The target is a DUF2846 domain-containing protein from an Alphaproteobacteria bacterium, and the sequence here may cover just one domain of it.

Target sequence: MNKNKISAAACRLRGIAQGVLLVAMAGCAQQPVTAAVSIPPIPAGEARIWFYRDYEPYAGKGLPAIAANGGYVGAAELGGAFYRDVPPGHYLVTVQTVGIDTNQTANFDLAPGREAYVKIVSLPSWDTGGDRNEWERPTFYAWLIPNQVAQADVAHLSFYGGS

Starting minibinder, 71 residues: MTADQRFALRQMTPEQRREFRRLLREAERQGQMPIVEAFLRAFRGQVEQGEDPGQAVFNLLHEIEEYLARQ

Modelled complex:
């Protein structure tokens, strides 16, 4: 059957599921949604911070860096989520902005076994076009979201790994 | 009216209060007041830890509206 031979590359990918196909699939794999990933429990004596960036109508360009207590933890992929397991304590989460004071941070305490969800948001400038420097907001900010709300949103986002 | 609602109202302009009251009515209609109270508790915590109240109000109203619109 000649049509089977024309599509043999696709059939051979399944038939040669040995190292070549597995490597190709791993190298081309899309990030799974978070709900489809087996998330390990929080390690004993540690806490967890989730970072996520949901889709929005006016999403700012870029891939802003996220820091916790001044330490880089990752970048905010549009439509993505990830987590970091951290020592219990107080956390200040900041997001890279364009040259403006980042009073738009998230501050919170984490006890052992607890987790927090920090949403990265980009909002367009919405000033009325004349007085932009007084009303302009940073392109990105971090916002602490209640866990039950954030968990529902994160479930639909691409998972970019955990520590 | 809860204490967290009163705290949030004190941070708002008249225009923001009108929007907030609209969102409360919509949340009540949807049966989502427990979620709104969770947002208000987080908001209060942020302001009490020194976050700018004006930005915090904007974020609060934006996030509540986004949540209710998805329901």
């Amino acid at each position: 059957m000649n049509k089977n031979k024309i599509s043999a590359a696709a059939c051979r990918l399944r038939g040669i599921a040995q190292g070549v196909l597995l490597v190709a699939m791993a190298g081309c794999a899309q990030q799974p949604v978070t709900a489809a990933v087996s998330i390990p429990p929080i390690p004993a004596g540690e806490a967890r911070i989730w970072f996520y960036r949901d889709y929005e109508p006016y999403a700012g360009k870029g891939l802003p860096a996220i820091a916790a207590n001044g330490g880089y933890v990752g970048a905010a992929e549009l439509g993505g989520a990830f987590y970091r397991d951290v020592p219990p304590g107080h956390y200040l989460v900041t997001v890279q902005t364009v040259g403006i004071d980042t009073n738009q941070t998230a501050n919170f305490d984490l006890a052992p076994g607890r987790e927090a969800y920090v949403k990265i948001v980009s909002l367009p400038s919405w000033d009325t076009g004349g007085d932009r420097n007084e009303w302009e907001r940073p392109t990105f900010y971090a916002w602490l979201i209640p866990n039950q709300v954030a968990q529902a949103d994160v479930a639909h986002l691409s998972f970019y790994g955990g520590s | 009216m809860t204490a967290d609602q009163r705290f949030a109202l004190r941070q708002m302009t008249p225009e923001q209060r009108r929007e907030f009251r609209r969102l409360l009515r919509e949340a009540e209609r949807q049966g989502q007041m427990p979620i709104v109270e969770a947002f208000l508790r987080a908001f209060r915590g942020q302001v009490e830890q020194g976050e700018d109240p004006g930005q915090a109000v904007f974020n609060l109203l934006h996030e509540i509206e986004e949540y209710l619109a998805r329901q």

The site combines a largely nonpolar surface (target L123, W143, I145, P146 and V149) with polar strand residues T105 and N107 and the charges of K119 and D153. The binder meets it with helix 3, helix 4 and the loop between them. All structures and binding effects below are inferred by computation, not observed in experiments. Each round mutates the parent sequence, meaning the best design so far.

## Round 1: F39Y/E63D

Binder F39, in helix 3, rests against target P146 and V149. Binder E63, in helix 4, forms a salt bridge with target K119 and touches W143 and I145. With F39Y/E63D in place, the target is predicted to be engaged less well than by the parent sequence. No reliable pose emerges. A hydroxyl may suit the nonpolar patch poorly, or the shorter aspartate may struggle to reach the lysine.

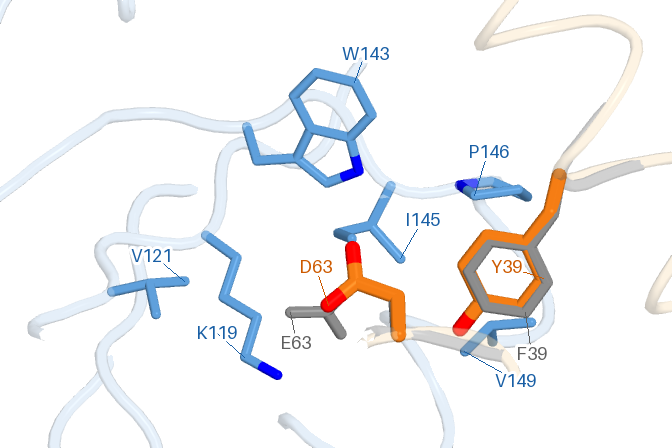
F39Y/E63D overlaid on the parent pose near target K119, W143, P146 and V149, with old side chains gray, new ones orange and target residues blue. Only one of the repeated predictions is pictured each time, with dashes for its possible hydrogen bonds; the discussion ignores those that don't recur across predictions.

## Round 2: Q46R/F58L

Binder Q46, in helix 3, hydrogen-bonds to the target's N107 backbone and touches W143, while helix 4's F58 meets target L123. The predicted effect of Q46R/F58L is weaker binding. The variant cannot be placed with confidence. Arginine may fail to reproduce the amide's hydrogen bond, and leucine offers less packing surface.

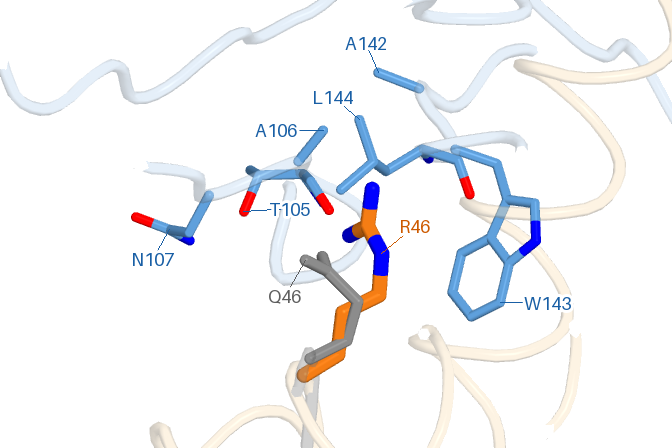
Q46R overlaid on the parent pose beside target N107, W143 and L144.

## Round 3: F39L/Q49A/E63A

Binder F39 covers target P146 and V149, Q49 leans on target N107, and E63 pairs with target K119. In the model, this variant looks like a worse binder than the parent sequence. Its contacts are uncertain, but all three side chains shrink and alanine cannot form the salt bridge, so lost contact is a plausible cause.

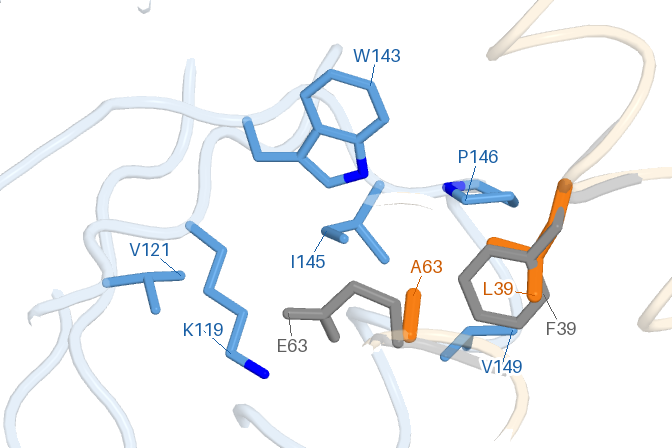
F39L and E63A overlaid on the parent pose near target K119, P146 and V149.

## Round 4: F39W/A42R/H62F

Binder F39 sits on target P146 and V149, nearby A42 only grazes target L144, and helix 4's H62 contacts target L123. Introduced into the binder, F39W/A42R/H62F lowers the predicted affinity. There is no dependable pose to inspect, though two larger side chains on one face of helix 3 could crowd the interface.

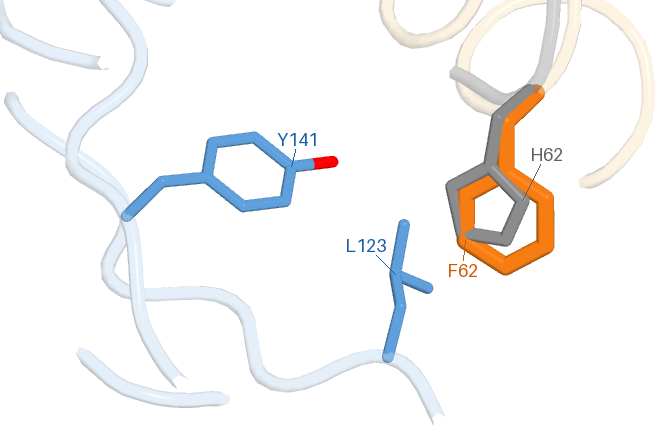
H62F overlaid on the parent pose beside target L123 and Y141.

## Round 5: A38S/Q46E/E51Q

Binder A38 touches target P146, Q46 bonds to the target's N107 backbone, and loop residue E51 hydrogen-bonds to target T105 and N107. With these mutations in place, modelled engagement is poorer than for the parent sequence. The binding geometry is unresolved. One possibility is that position 46 needs a hydrogen-bond donor, which charged glutamate lacks.

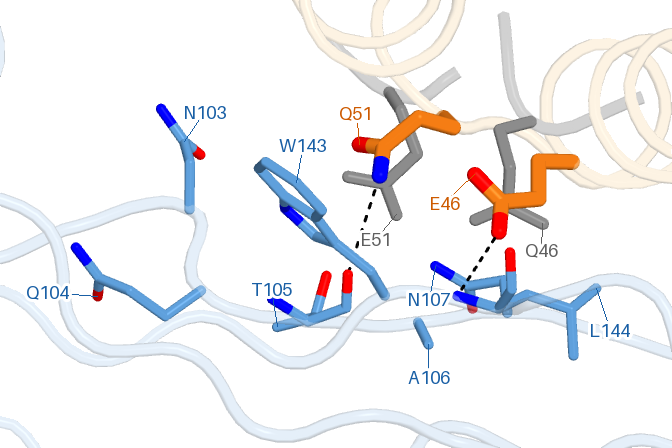
Q46E and E51Q with target T105, N107 and W143.

## Round 6: Q55T/Y67V

On binder helix 4, Q55 skims target Q104 and Y67 lies against target V149. The expected effect of Q55T/Y67V is that binding weakens. No trustworthy pose results. Both new residues are beta-branched, which helices tend to disfavor, and valine has much less reach than tyrosine.

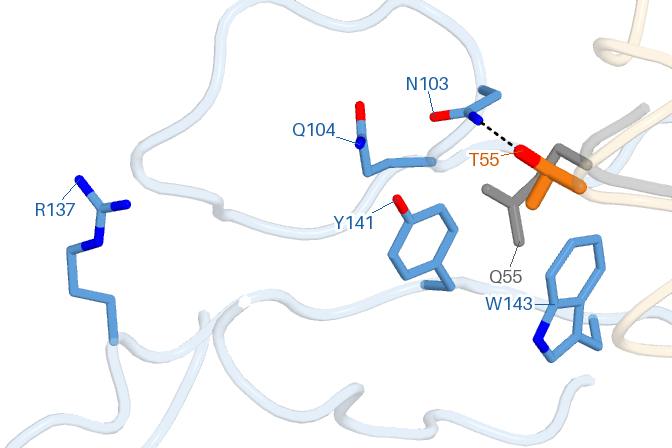
Q55T near target N103, Q104 and Y141.

## Round 7: L60I/E63A

Binder L60 has only marginal contact with target W143, whereas E63 touches target K119, W143 and I145. The L60I/E63A variant is predicted to be a poorer binder than the parent sequence. Its placement is uncertain. Losing the glutamate's charge and packing may be responsible, although isoleucine could also disturb the helix.

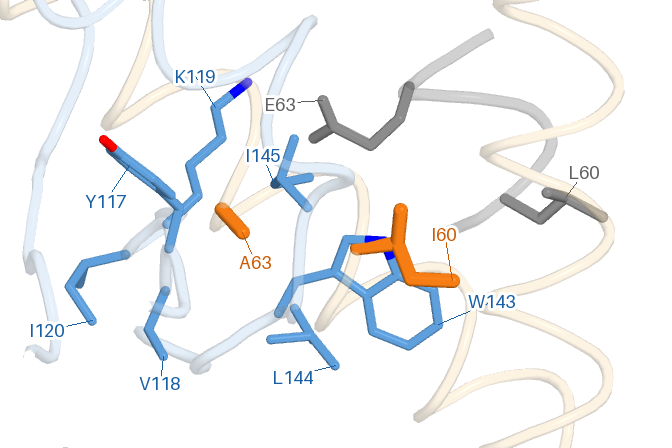
L60I/E63A overlaid on the parent pose near target K119, W143 and I145.

## Round 8: N59F/H62Y

On binder helix 4, N59 rests on target W143 and H62 on target L123. Introducing N59F/H62Y gives a greatly improved computed affinity, and this variant becomes the parent sequence.

Binder F59 now spans target V121, L123, Y141 and W143, while Y62 merely brushes target E56. Helix 3 also gains contacts, A42 with target P146 and Q46 with target L144. Covering the hydrophobic strand surface with a ring probably helps, but the two mutations' contributions cannot be separated.

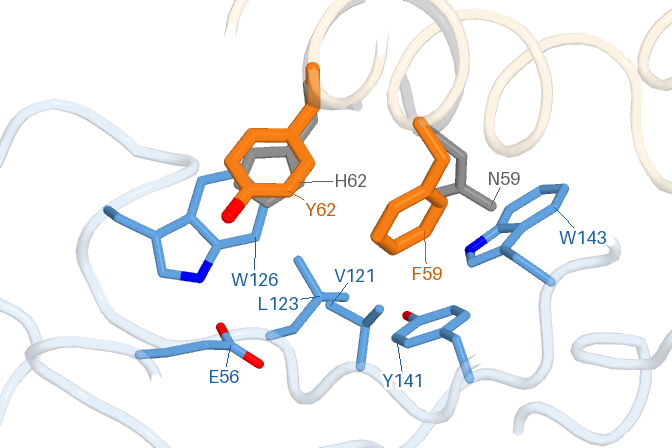
N59F/H62Y with target E56, V121, L123, Y141 and W143.

## Round 9: I35F/A38F/Q55A

Binder I35 contacts target Q148 and V149, A38 meets target P146, and Q55 now lies against target Y141. With I35F/A38F/Q55A in place, the target is predicted to be engaged far less well than by the parent sequence. No convincing pose is found. Two added rings may not fit where helix 3 approaches the target, and alanine probably gives up the tyrosine contact.

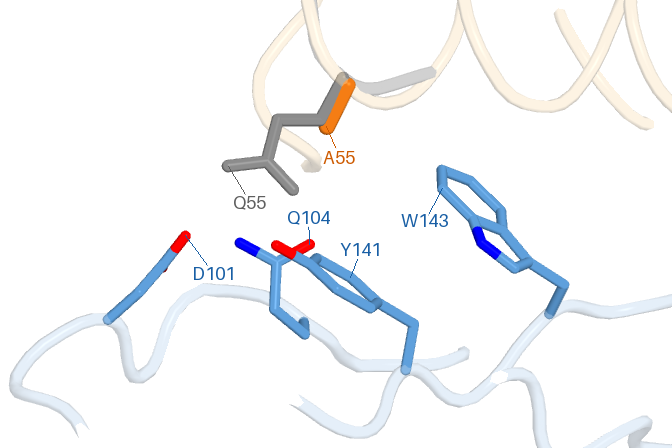
Q55A overlaid on the parent pose near target Q104, Y141 and W143.

## Round 10: Q46E/Y67L

Binder Q46 bonds to the target's N107 backbone and touches L144, while binder Y67 covers target V149. The computed effect of Q46E/Y67L is much weaker binding. The new contacts cannot be read reliably. A carboxylate beside the target backbone, reduced packing at position 67, or both could be the cause.

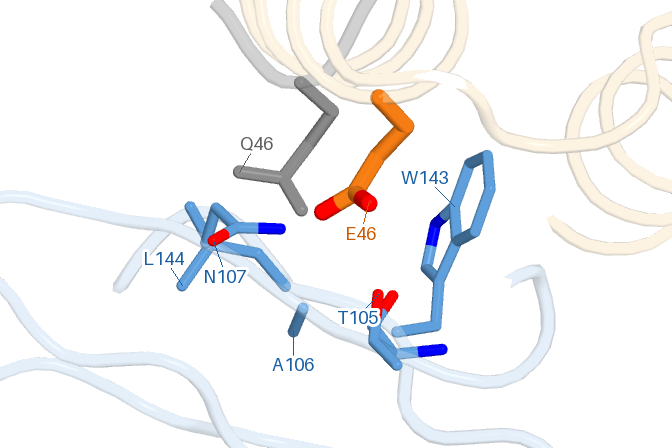
Q46E beside target N107, W143 and L144.

## Round 11: A38S/F39L/Q49M

Binder A38 and F39 share target P146, with F39 also reaching target I145 and V149, and binder Q49 touches target N107. Computationally, this variant looks like a far worse binder than the parent sequence. It has no well-defined pose. A polar serine and a smaller leucine may cover the patch around the proline less effectively.

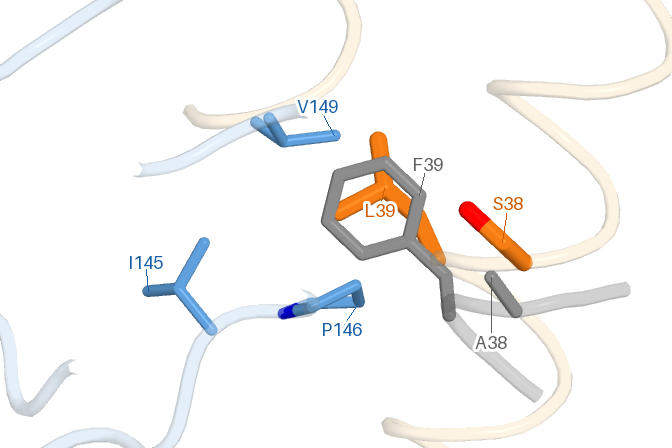
A38S and F39L with target I145, P146 and V149.

## Round 12: E51Q/Q55H

Binder E51 hydrogen-bonds to target T105, and Q55 sits against target Y141. Introduced together, E51Q/Q55H compromises the predicted affinity, so the parent sequence stays.

Binder Q51 bonds to the target's T105 backbone and touches W143, while binder H55 both contacts and hydrogen-bonds to target Y141. These interactions look reasonable and do not explain the decline.

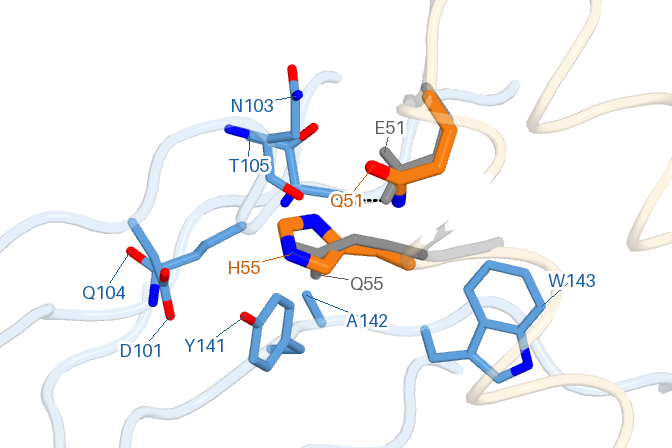
E51Q/Q55H with target T105, Y141 and W143.

## Round 13: Q46F/Q49A/E51T

Binder Q46, Q49 and E51 together hold the target strand bearing T105 and N107. With Q46F/Q49A/E51T in place, modelled engagement is much poorer than for the parent sequence. The pose is too uncertain to interpret, but phenylalanine cannot replace the amide's hydrogen bond, and the two shorter residues may not reach the strand.

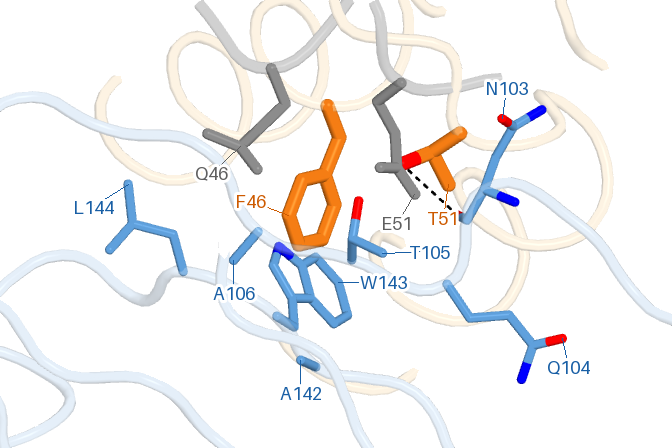
Q46F and E51T near target T105, W143 and L144.

## Round 14: E19R/E51Q/A56Q

Binder E19, in helix 2, has no consistent target contact. Binder E51 bonds to target T105, and helix 4's A56 rests on target W143. The predicted effect of E19R/E51Q/A56Q is stronger binding, and all three mutations are carried forward.

Binder R19 still has no regular partner, Q51 keeps the bond to target T105, and Q56 only grazes target W143. Elsewhere, binder Q55 gains target W126 and E63 gains target W143, while F59 loses target V121. A small resettling of helix 4 or the more positive charge might help, but the contacts give no clear explanation.

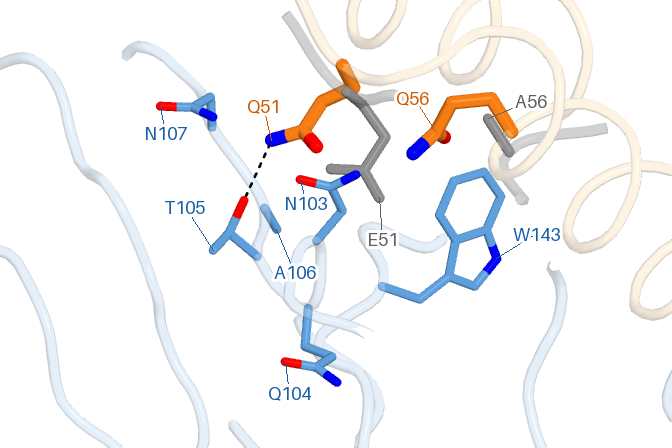
E51Q and A56Q with target T105, N107 and W143.

## Round 15: Q46A/Q56W/Y67I

Binder Q46 holds the target's N107 backbone and L144, Q56 lightly touches target W143, and Y67 meets target V149. In the prediction, this variant looks like a much worse binder than the parent sequence. No firm pose is available. Alanine removes a hydrogen-bonding group, tryptophan may be too bulky at 56, and isoleucine may be a poor substitute for the ring at 67.

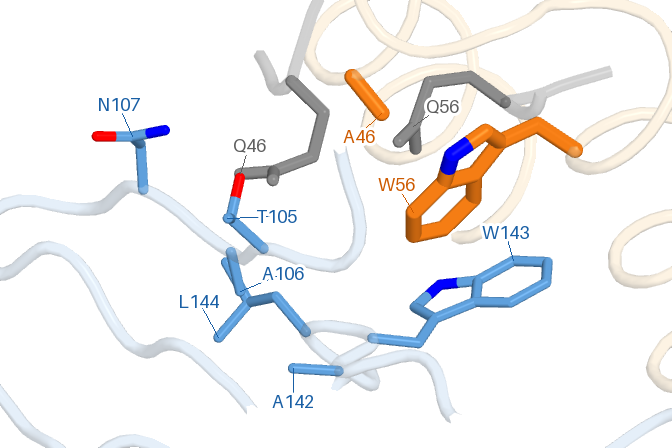
Q46A and Q56W near target N107, W143 and L144.

## Round 16: Q55H/F59S

Binder Q55 contacts target N103 and W126, and F59 covers target L123, Y141 and W143. Introduced into the binder, Q55H/F59S improves the computed affinity, and both mutations are kept.

Binder H55 nestles among target N103, W126, Y141 and W143, hydrogen-bonding to the N103 backbone and to W143. Binder S59 retains only target W143, which binder F58 now reaches too. Q55H was part of a losing pair in round 12, with F59 present, so shrinking residue 59 may let histidine take over the aromatic surface. Binder positions 19 and 56 also differ between those variants, which keeps this reading tentative.

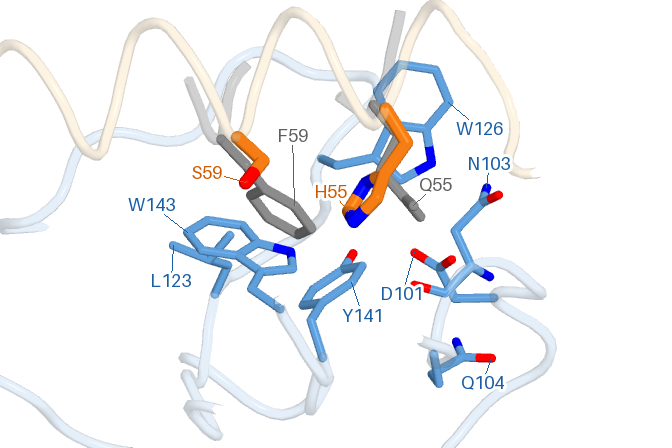
Q55H/F59S with target N103, W126, Y141 and W143.

## What the predictions favor

The best design overall comes from round 16. It carries E19R/E51Q/Q55H/A56Q/N59S/H62Y and is predicted to bind far better than the starting design.

Final sequence: MTADQRFALRQMTPEQRRRFRRLLREAERQGQMPIVEAFLRAFRGQVEQGQDPGHQVFSLLYEIEEYLARQ

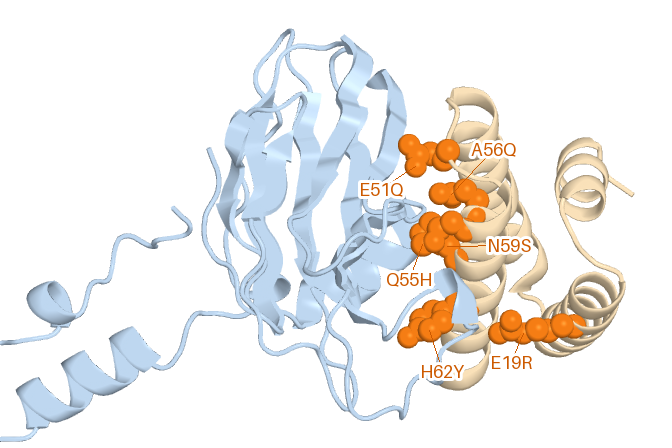
The whole final complex, with the target pale blue, the binder pale orange and side chains that differ from the start as orange spheres.

Every round changes several residues, so preferences at single positions are inferences. On binder helix 4, the predictions favor a ring against target Y141 and W143, supplied by F59 or, in the best design, by a hydrogen-bonding H55 beside a small S59. In that design, binder F58 and Y62 add aromatic cover over target L123 and W143. Farther along, binder E63 and R70 form salt bridges with target K119 and D153 respectively, although R70 is never varied.

Around target P146 and V149, the favored binder surface is nonpolar and closely fitted: I35, small A38 and A42, and aromatic F39 and Y67. Along the target's polar strand, the best design uses binder amides, with Q46 bonding to the N107 backbone, Q49 to D109 and Q51 to T105.

The predictions argue against adding bulk at binder positions 35, 38 and 42, shortening E63, or replacing F39, Q46, Q49 or Y67, since every variant that does so is computed to bind worse than its parent sequence.